# Editing a minibinder against a plant peptidase M1 domain

The target is a peptidase M1 alanyl aminopeptidase C-terminal domain-containing protein from Viridiplantae.

Target sequence: MTLHMSIHRQTAVYSLIGGFCGSPVNFHAKDGSGYNFLGEIVLQLDKINPQVASRMVSAFSRWRRFDESRQKLAKAQLEKIISANGLSENVFEIASKSLAV

Starting binder: MSFEESIRRLIKNLTPGDLSSAFLFLKYFFLLLVDQAEKAEESGDEEKKESIESVARFLFRVVTIFAEEVPGDEEFRELRDEIKRRFGIKA

Computed backbone of the complex, before any changes:
């Protein structure tokens, strides 16, 4: 039951994450609210499911495609994430890759 | 800007479809916590249980803000109450 539920719900969540994280109105909002929201969600999810958390942090991977103001805000969130105590290897790998490029 | 202020500003710009997607994600997050809590109870992992309870309080805060900002959407209020009840949150 538990594994079965997890598989089905992960698929639905990944579809939902794709819509939100691609949104210039919500995730990429100019004031950084979407970045700040997602950044904290990643850190909390990492404590209980690093695989899902790493999928969510990958939403930051295309941060350089946006204007300088958004780039600064997104970069700050990635730096906050990579600096977190007890960060999983899963999230560290994705966040550091996003910063390196 | 504070995390709570970020959530409130984010909600202002959500379409009805975005709100539905946000609810489904927050519900999934809750169900993931329940699953992890059951596993931690079965294994007797007290450190994991404490971590799960901390994350549950965080999720309760997030859903509470959604319920406040979208009071006509009973789903967020219902989810808030479910989290509070399942994890014994006193708020």

All structures and outcomes here are computed predictions, not laboratory measurements.

## 1. L31Y+S51E

Binder L31, in helix 2, rests against target R9, while S51 in helix 3 only grazes target K47. Built from the starting sequence, this variant is predicted to be the stronger binder and becomes the parent sequence.

Y31 keeps the contact with target R9, and E51 now packs against target K47. An aromatic ring suits arginine's flat face and glutamate complements lysine's charge, so either edit could be helping.

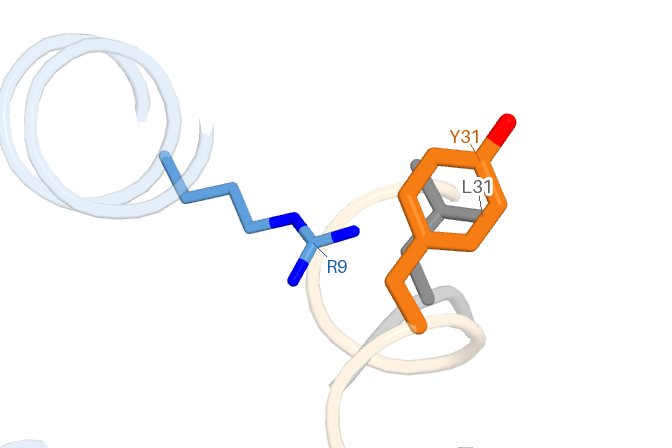
L31Y beside target R9, with the old side chain gray, the new one orange and target residues blue. In every panel, a dashed line is a polar contact in that particular model; the discussion ignores those that don't recur across predictions.

## 2. L32D+F58K

Binder L32 brushes target L45, I48 and N49, and F58 in helix 3 lies against target E40, I41 and Q44. The predicted outcome is a large loss of affinity.

The variant has no reliable pose, so its contacts are unknown. Both edits put charges beside hydrophobic target residues, where shedding water is probably costly.

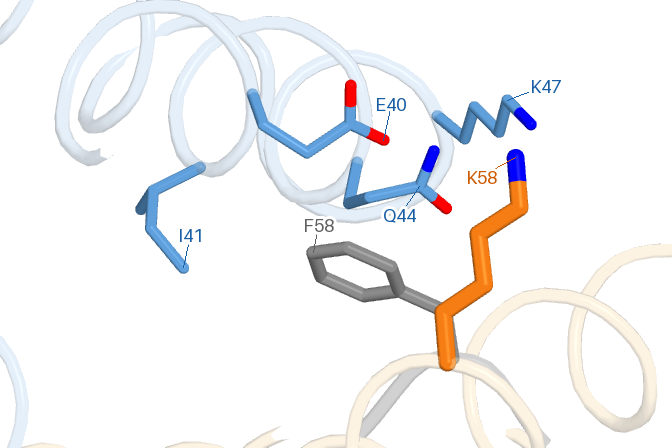
F58K with target E40, I41, Q44 and K47.

## 3. R9H+F25Y

Binder R9, in helix 1, forms a salt bridge with target D31. F25, in helix 2, nestles among target V13, L16, I41, L45 and M56. Given these edits, the variant is expected to fall far short of the parent sequence in binding.

H9 offers target D31 only a hydrogen bond. Y25 gains target I17 but loses L16 and L45. The missing charge pair and a hydroxyl in a greasy pocket are both plausible causes.

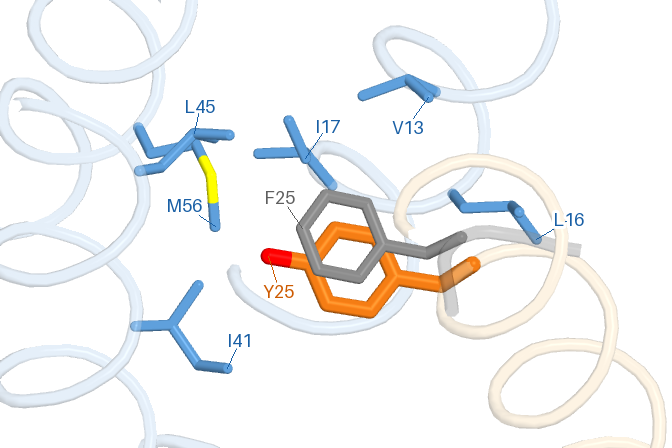
F25Y among target V13, L16, I17, I41, L45 and M56.

## 4. S6A+Y28E

In helix 1, binder S6 touches target S33 and N36, hydrogen bonding to the latter. Y28, in helix 2, covers target R9, V13 and V52. With this pair, interaction with the target is predicted to be disfavoured.

A6 keeps the packing without the hydrogen bond. E28 forms a salt bridge with target R9 and still touches V13, but loses V52. The new charge pair may be poor compensation for a broad ring.

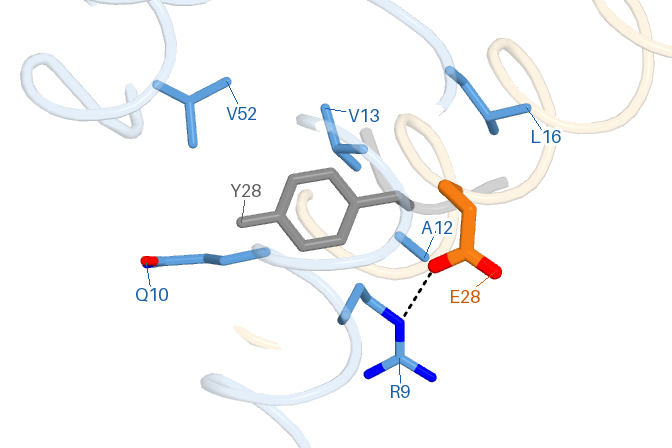
Y28E with target R9, Q10, A12, V13, L16 and V52.

## 5. S6V+L10V

Binder S6 again starts with its hydrogen bond to target N36. One turn along, L10 contacts target F20, N26 and F37. This variant is modelled as a stronger binder than the parent sequence and replaces it.

V6 gives up the hydrogen bond but adds target F37, while V10 sits against target F20, S33 and F37. Binder N13 gains a backbone hydrogen bond to target N26 and Y28 reaches target A12, although M1 loses its contacts. Two compact hydrophobic side chains may seat the helix better, but their contributions can't be separated.

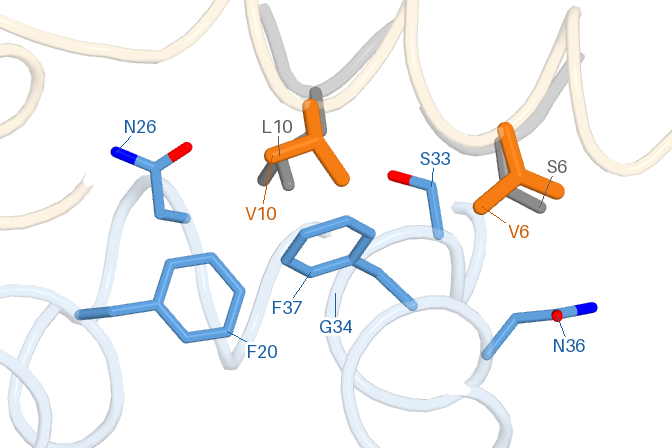
S6V and L10V with target F20, N26, S33, G34, N36 and F37.

## 6. F3Y+D35E

Binder F3, early in helix 1, leans on target F37 and E40. D35, in helix 2, has no lasting target contact. The prediction is a steep drop in affinity.

Y3 keeps target E40 but loses F37, and E35 makes no steady contact either. That points toward position 3, where the added hydroxyl may pull the ring off its aromatic partner.

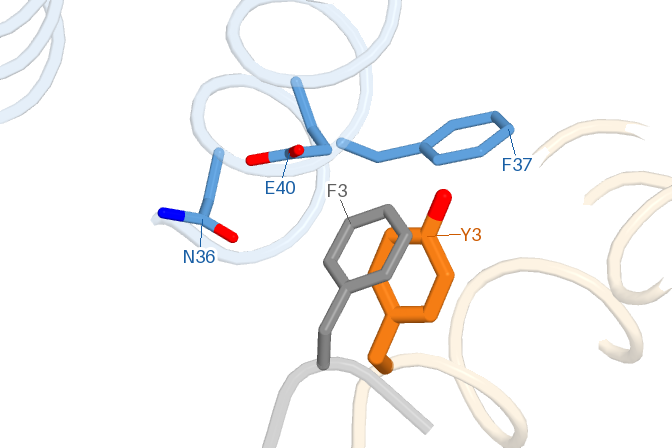
F3Y near target N36, F37 and E40.

## 7. F3Y+Y28E

Here the F3 edit is paired with one at binder Y28, which now spans target R9, A12, V13 and V52. The variant is expected to bind far more weakly than the parent sequence.

The pose shifts. Y3 again loses target F37, and E28 holds only target R9, through packing and a salt bridge. Binder N13 also loses its backbone hydrogen bond. Disturbing two aromatic contacts at once probably unsettles the interface.

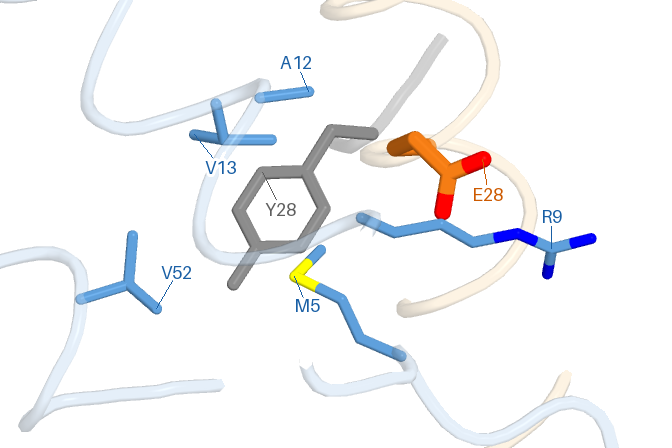
Y28E with target M5, R9, A12, V13 and V52.

## 8. D18E+D35E

Binder D18, in helix 2, hydrogen bonds to target N26, while D35 has no regular partner. Under these edits, predicted binding is essentially unaffected, and the parent sequence stays.

E18 moves to touch target G19 and hydrogen bond with S23, and E35 forms a salt bridge with target R9. Such polar contacts may gain little over contact with water. Seeing D35E tolerated here adds to the suspicion on F3Y in variant 6.

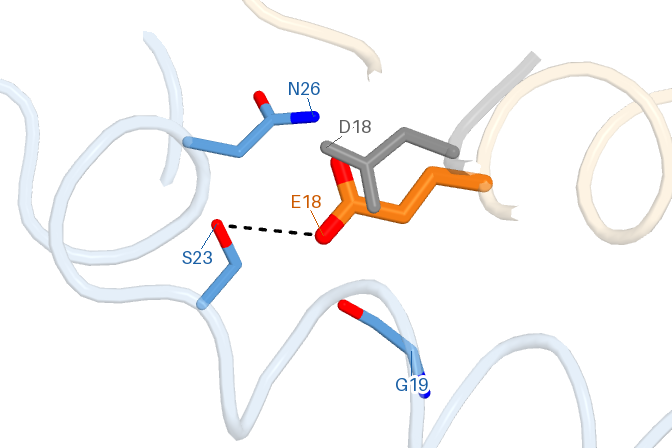
D18E with target G19, S23 and N26.

## 9. F3G+Y28F

These edits remove the binder's F3 ring from target F37 and E40, and trim the hydroxyl from Y28, which lies over target R9, A12, V13 and V52. Compared with the parent sequence, this is predicted to be the weaker binder.

G3 makes no stable contact, while F28 retains everything except target V13. Lost packing at position 3, plus glycine's poor helix propensity, could explain the decline, though Y28F may contribute.

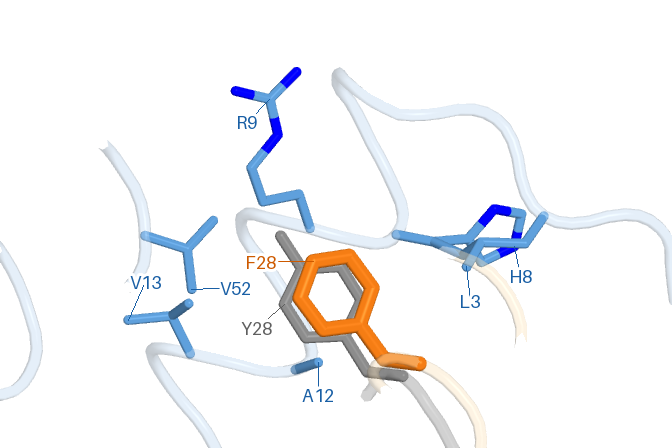
Y28F with target L3, H8, R9, A12, V13 and V52.

## 10. V55Q+E75Y

Binder V55, in helix 3, fits against target Q44, K47 and I48. E75, in helix 4, has no consistent target contact. The computed outcome is a major loss of affinity.

No dependable pose emerges. The likelier culprit is V55Q, which puts a longer, polar side chain against target I48, but E75Y could also affect the binder's fold.

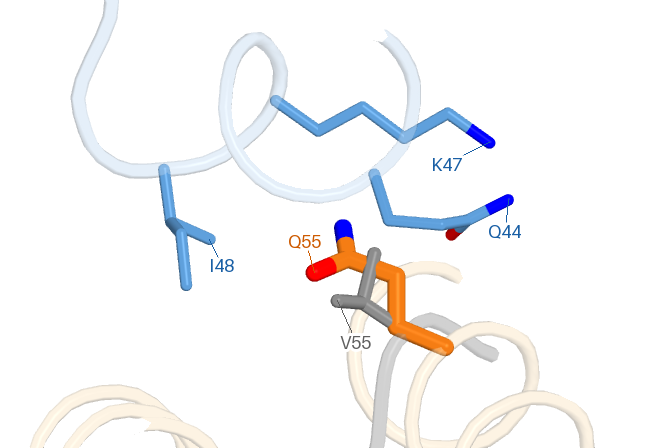
V55Q beside target Q44, K47 and I48.

## 11. F66Y+E75D

Binder F66, in helix 3, just reaches target F37, and E75 again starts without a partner. The variant is expected to roughly equal the parent sequence in binding, and is not carried forward.

Y66 skims target F20 and F37, and D75 stays unengaged. Binder V62 gains target F37, while V10 loses target F20 and N13 loses its backbone hydrogen bond. Both edited positions look peripheral enough to accept conservative swaps.

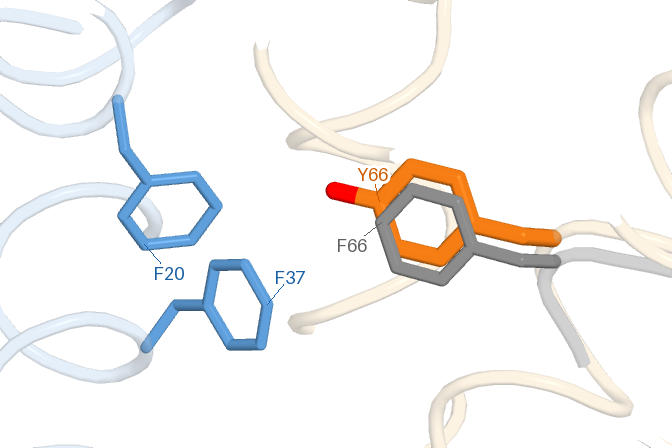
F66Y near target F20 and F37.

## 12. Y28H+Q36F

Binder Y28 spreads across target R9, A12, V13 and V52, and Q36, further along helix 2, touches target I48. With these edits, the modelled interaction is strongly disfavoured.

H28 retains only target A12, and F36 trades target I48 for N49. Histidine's smaller, more polar ring probably covers this patch poorly, although Q36F may share the blame.

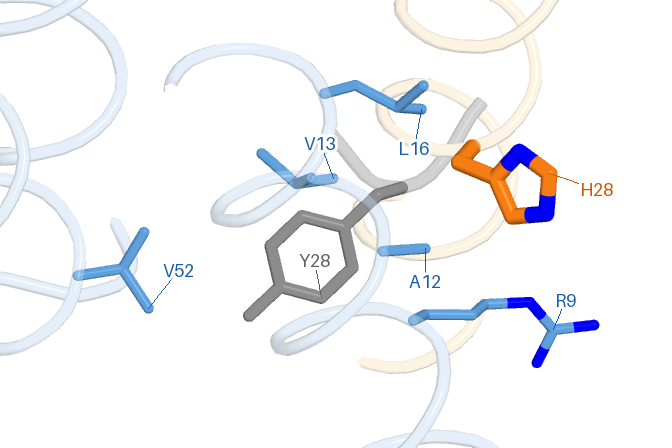
Y28H with target R9, A12, V13, L16 and V52.

## 13. Y31F+E82L

In the current parent sequence, binder Y31 rests on target H4 and I7. E82, in helix 4, makes no steady contact. This variant is predicted to be neither clearly stronger nor weaker, so neither edit is kept.

F31 shifts to target M5, which binder Y28 also picks up, and L82 finds no partner. The hydroxyl at position 31 seems dispensable, perhaps because the ring has several places to settle.

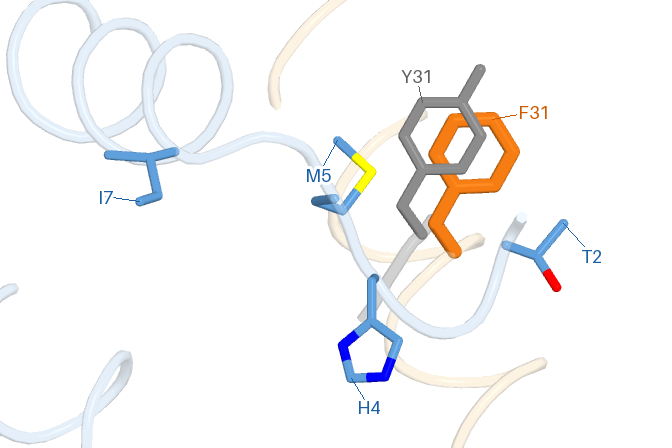
Y31F with target T2, H4, M5 and I7.

## 14. Y28E+F58K

Two binder rings give way to charges: Y28 on the target's R9, A12, V13 and V52 patch, and F58 on target E40, I41 and Q44. The predicted outcome is a severe loss of affinity.

The model finds no trustworthy pose. Pairing with target R9 and E40 looks attractive on paper, but probably can't replace the surface those rings bury.

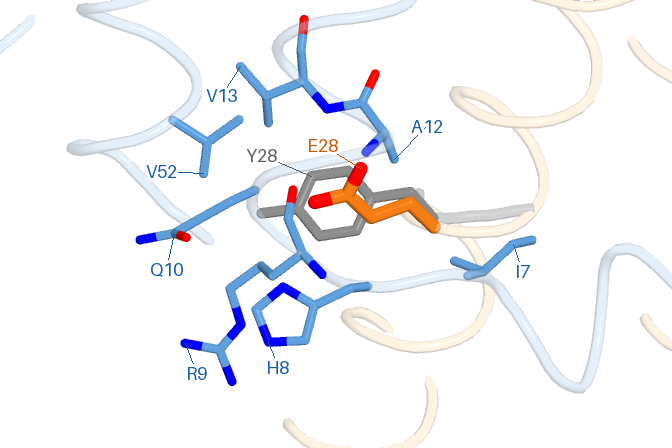
Y28E, with the variant laid onto the earlier design's pose, near target I7, H8, R9, Q10, A12, V13 and V52.

## 15. V10L+S21I

Binder V10, which contacts target F20, S33 and F37, reverts to leucine. S21, in helix 2, barely meets target S15. The variant is expected to fall short of the parent sequence in binding.

L10 touches target N26 and F37, and I21 reaches target L16 and F20. Meanwhile, binder F25 loses target L16, and N13 loses target V25 and its backbone hydrogen bond to N26. The extra bulk may displace existing contacts, though neither edit is isolated.

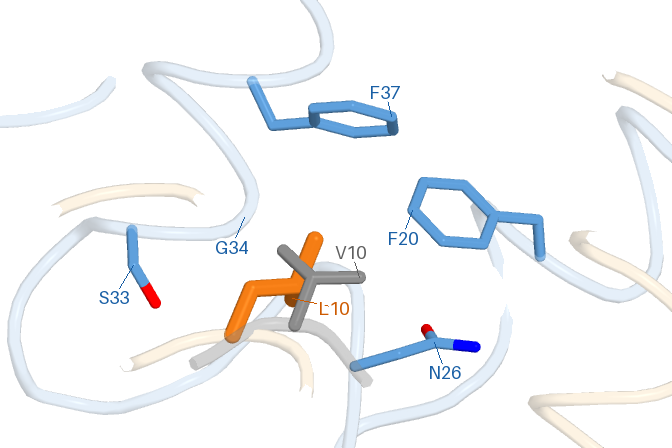
V10L with target F20, N26, S33, G34 and F37.

## 16. F58R+E75V

Binder F58 lies on target E40, I41 and Q44, whereas E75 has no fixed partner. Under this pair, interaction with the target is predicted to be heavily disfavoured.

Again there is no credible pose. Arginine apparently substitutes for the ring no better than lysine, suggesting that covering target I41 matters more than matching E40's charge. An effect of E75V can't be excluded.

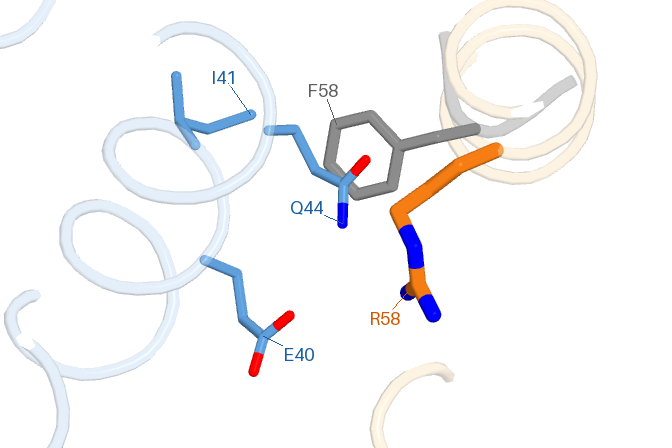
F58R with target E40, I41 and Q44.

## What this target wants from a binder

The best design overall is variant 5, carrying S6V+L10V+L31Y+S51E, and its interface is predicted with confidence.

Final sequence: MSFEEVIRRVIKNLTPGDLSSAFLFLKYFFYLLVDQAEKAEESGDEEKKEEIESVARFLFRVVTIFAEEVPGDEEFRELRDEIKRRFGIKA

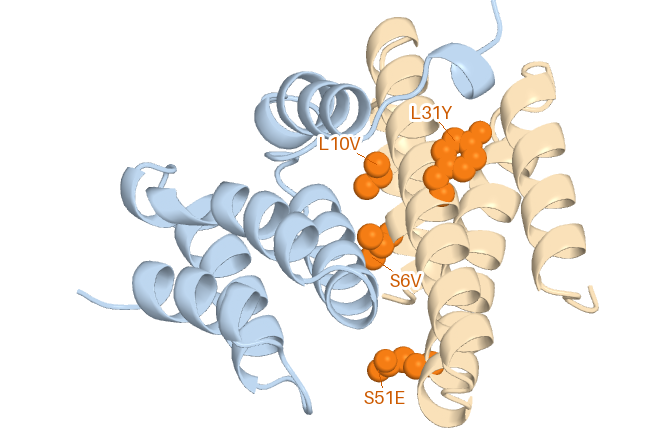
The final complex, with the target pale blue, the binder pale orange and side chains that differ from the start as orange spheres.

Because edits came in pairs, preferences at single positions are inferences. The predictions favour hydrophobic packing from three binder helices. In helix 1, that means F3 and compact valines at 6 and 10 around target F37. In helix 2, it means F25 in the pocket of target L16, I41, L45 and M56, with Y28 over target R9, A12, V13 and V52. In helix 3, it means V55 against target I48 and F58 against target I41.

Around that core, the predictions favour keeping binder R9 paired with target D31, an aromatic ring at 31 and glutamate at 51 beside target K47. Conservative swaps at binder positions 18, 35, 66 and 75 appear tolerated.

They argue against adding hydroxyls to binder F3 or F25, crowding positions 10 and 21, or putting charged or polar replacements at 28, 32, 55 or 58, even when an opposite charge sits nearby on the target.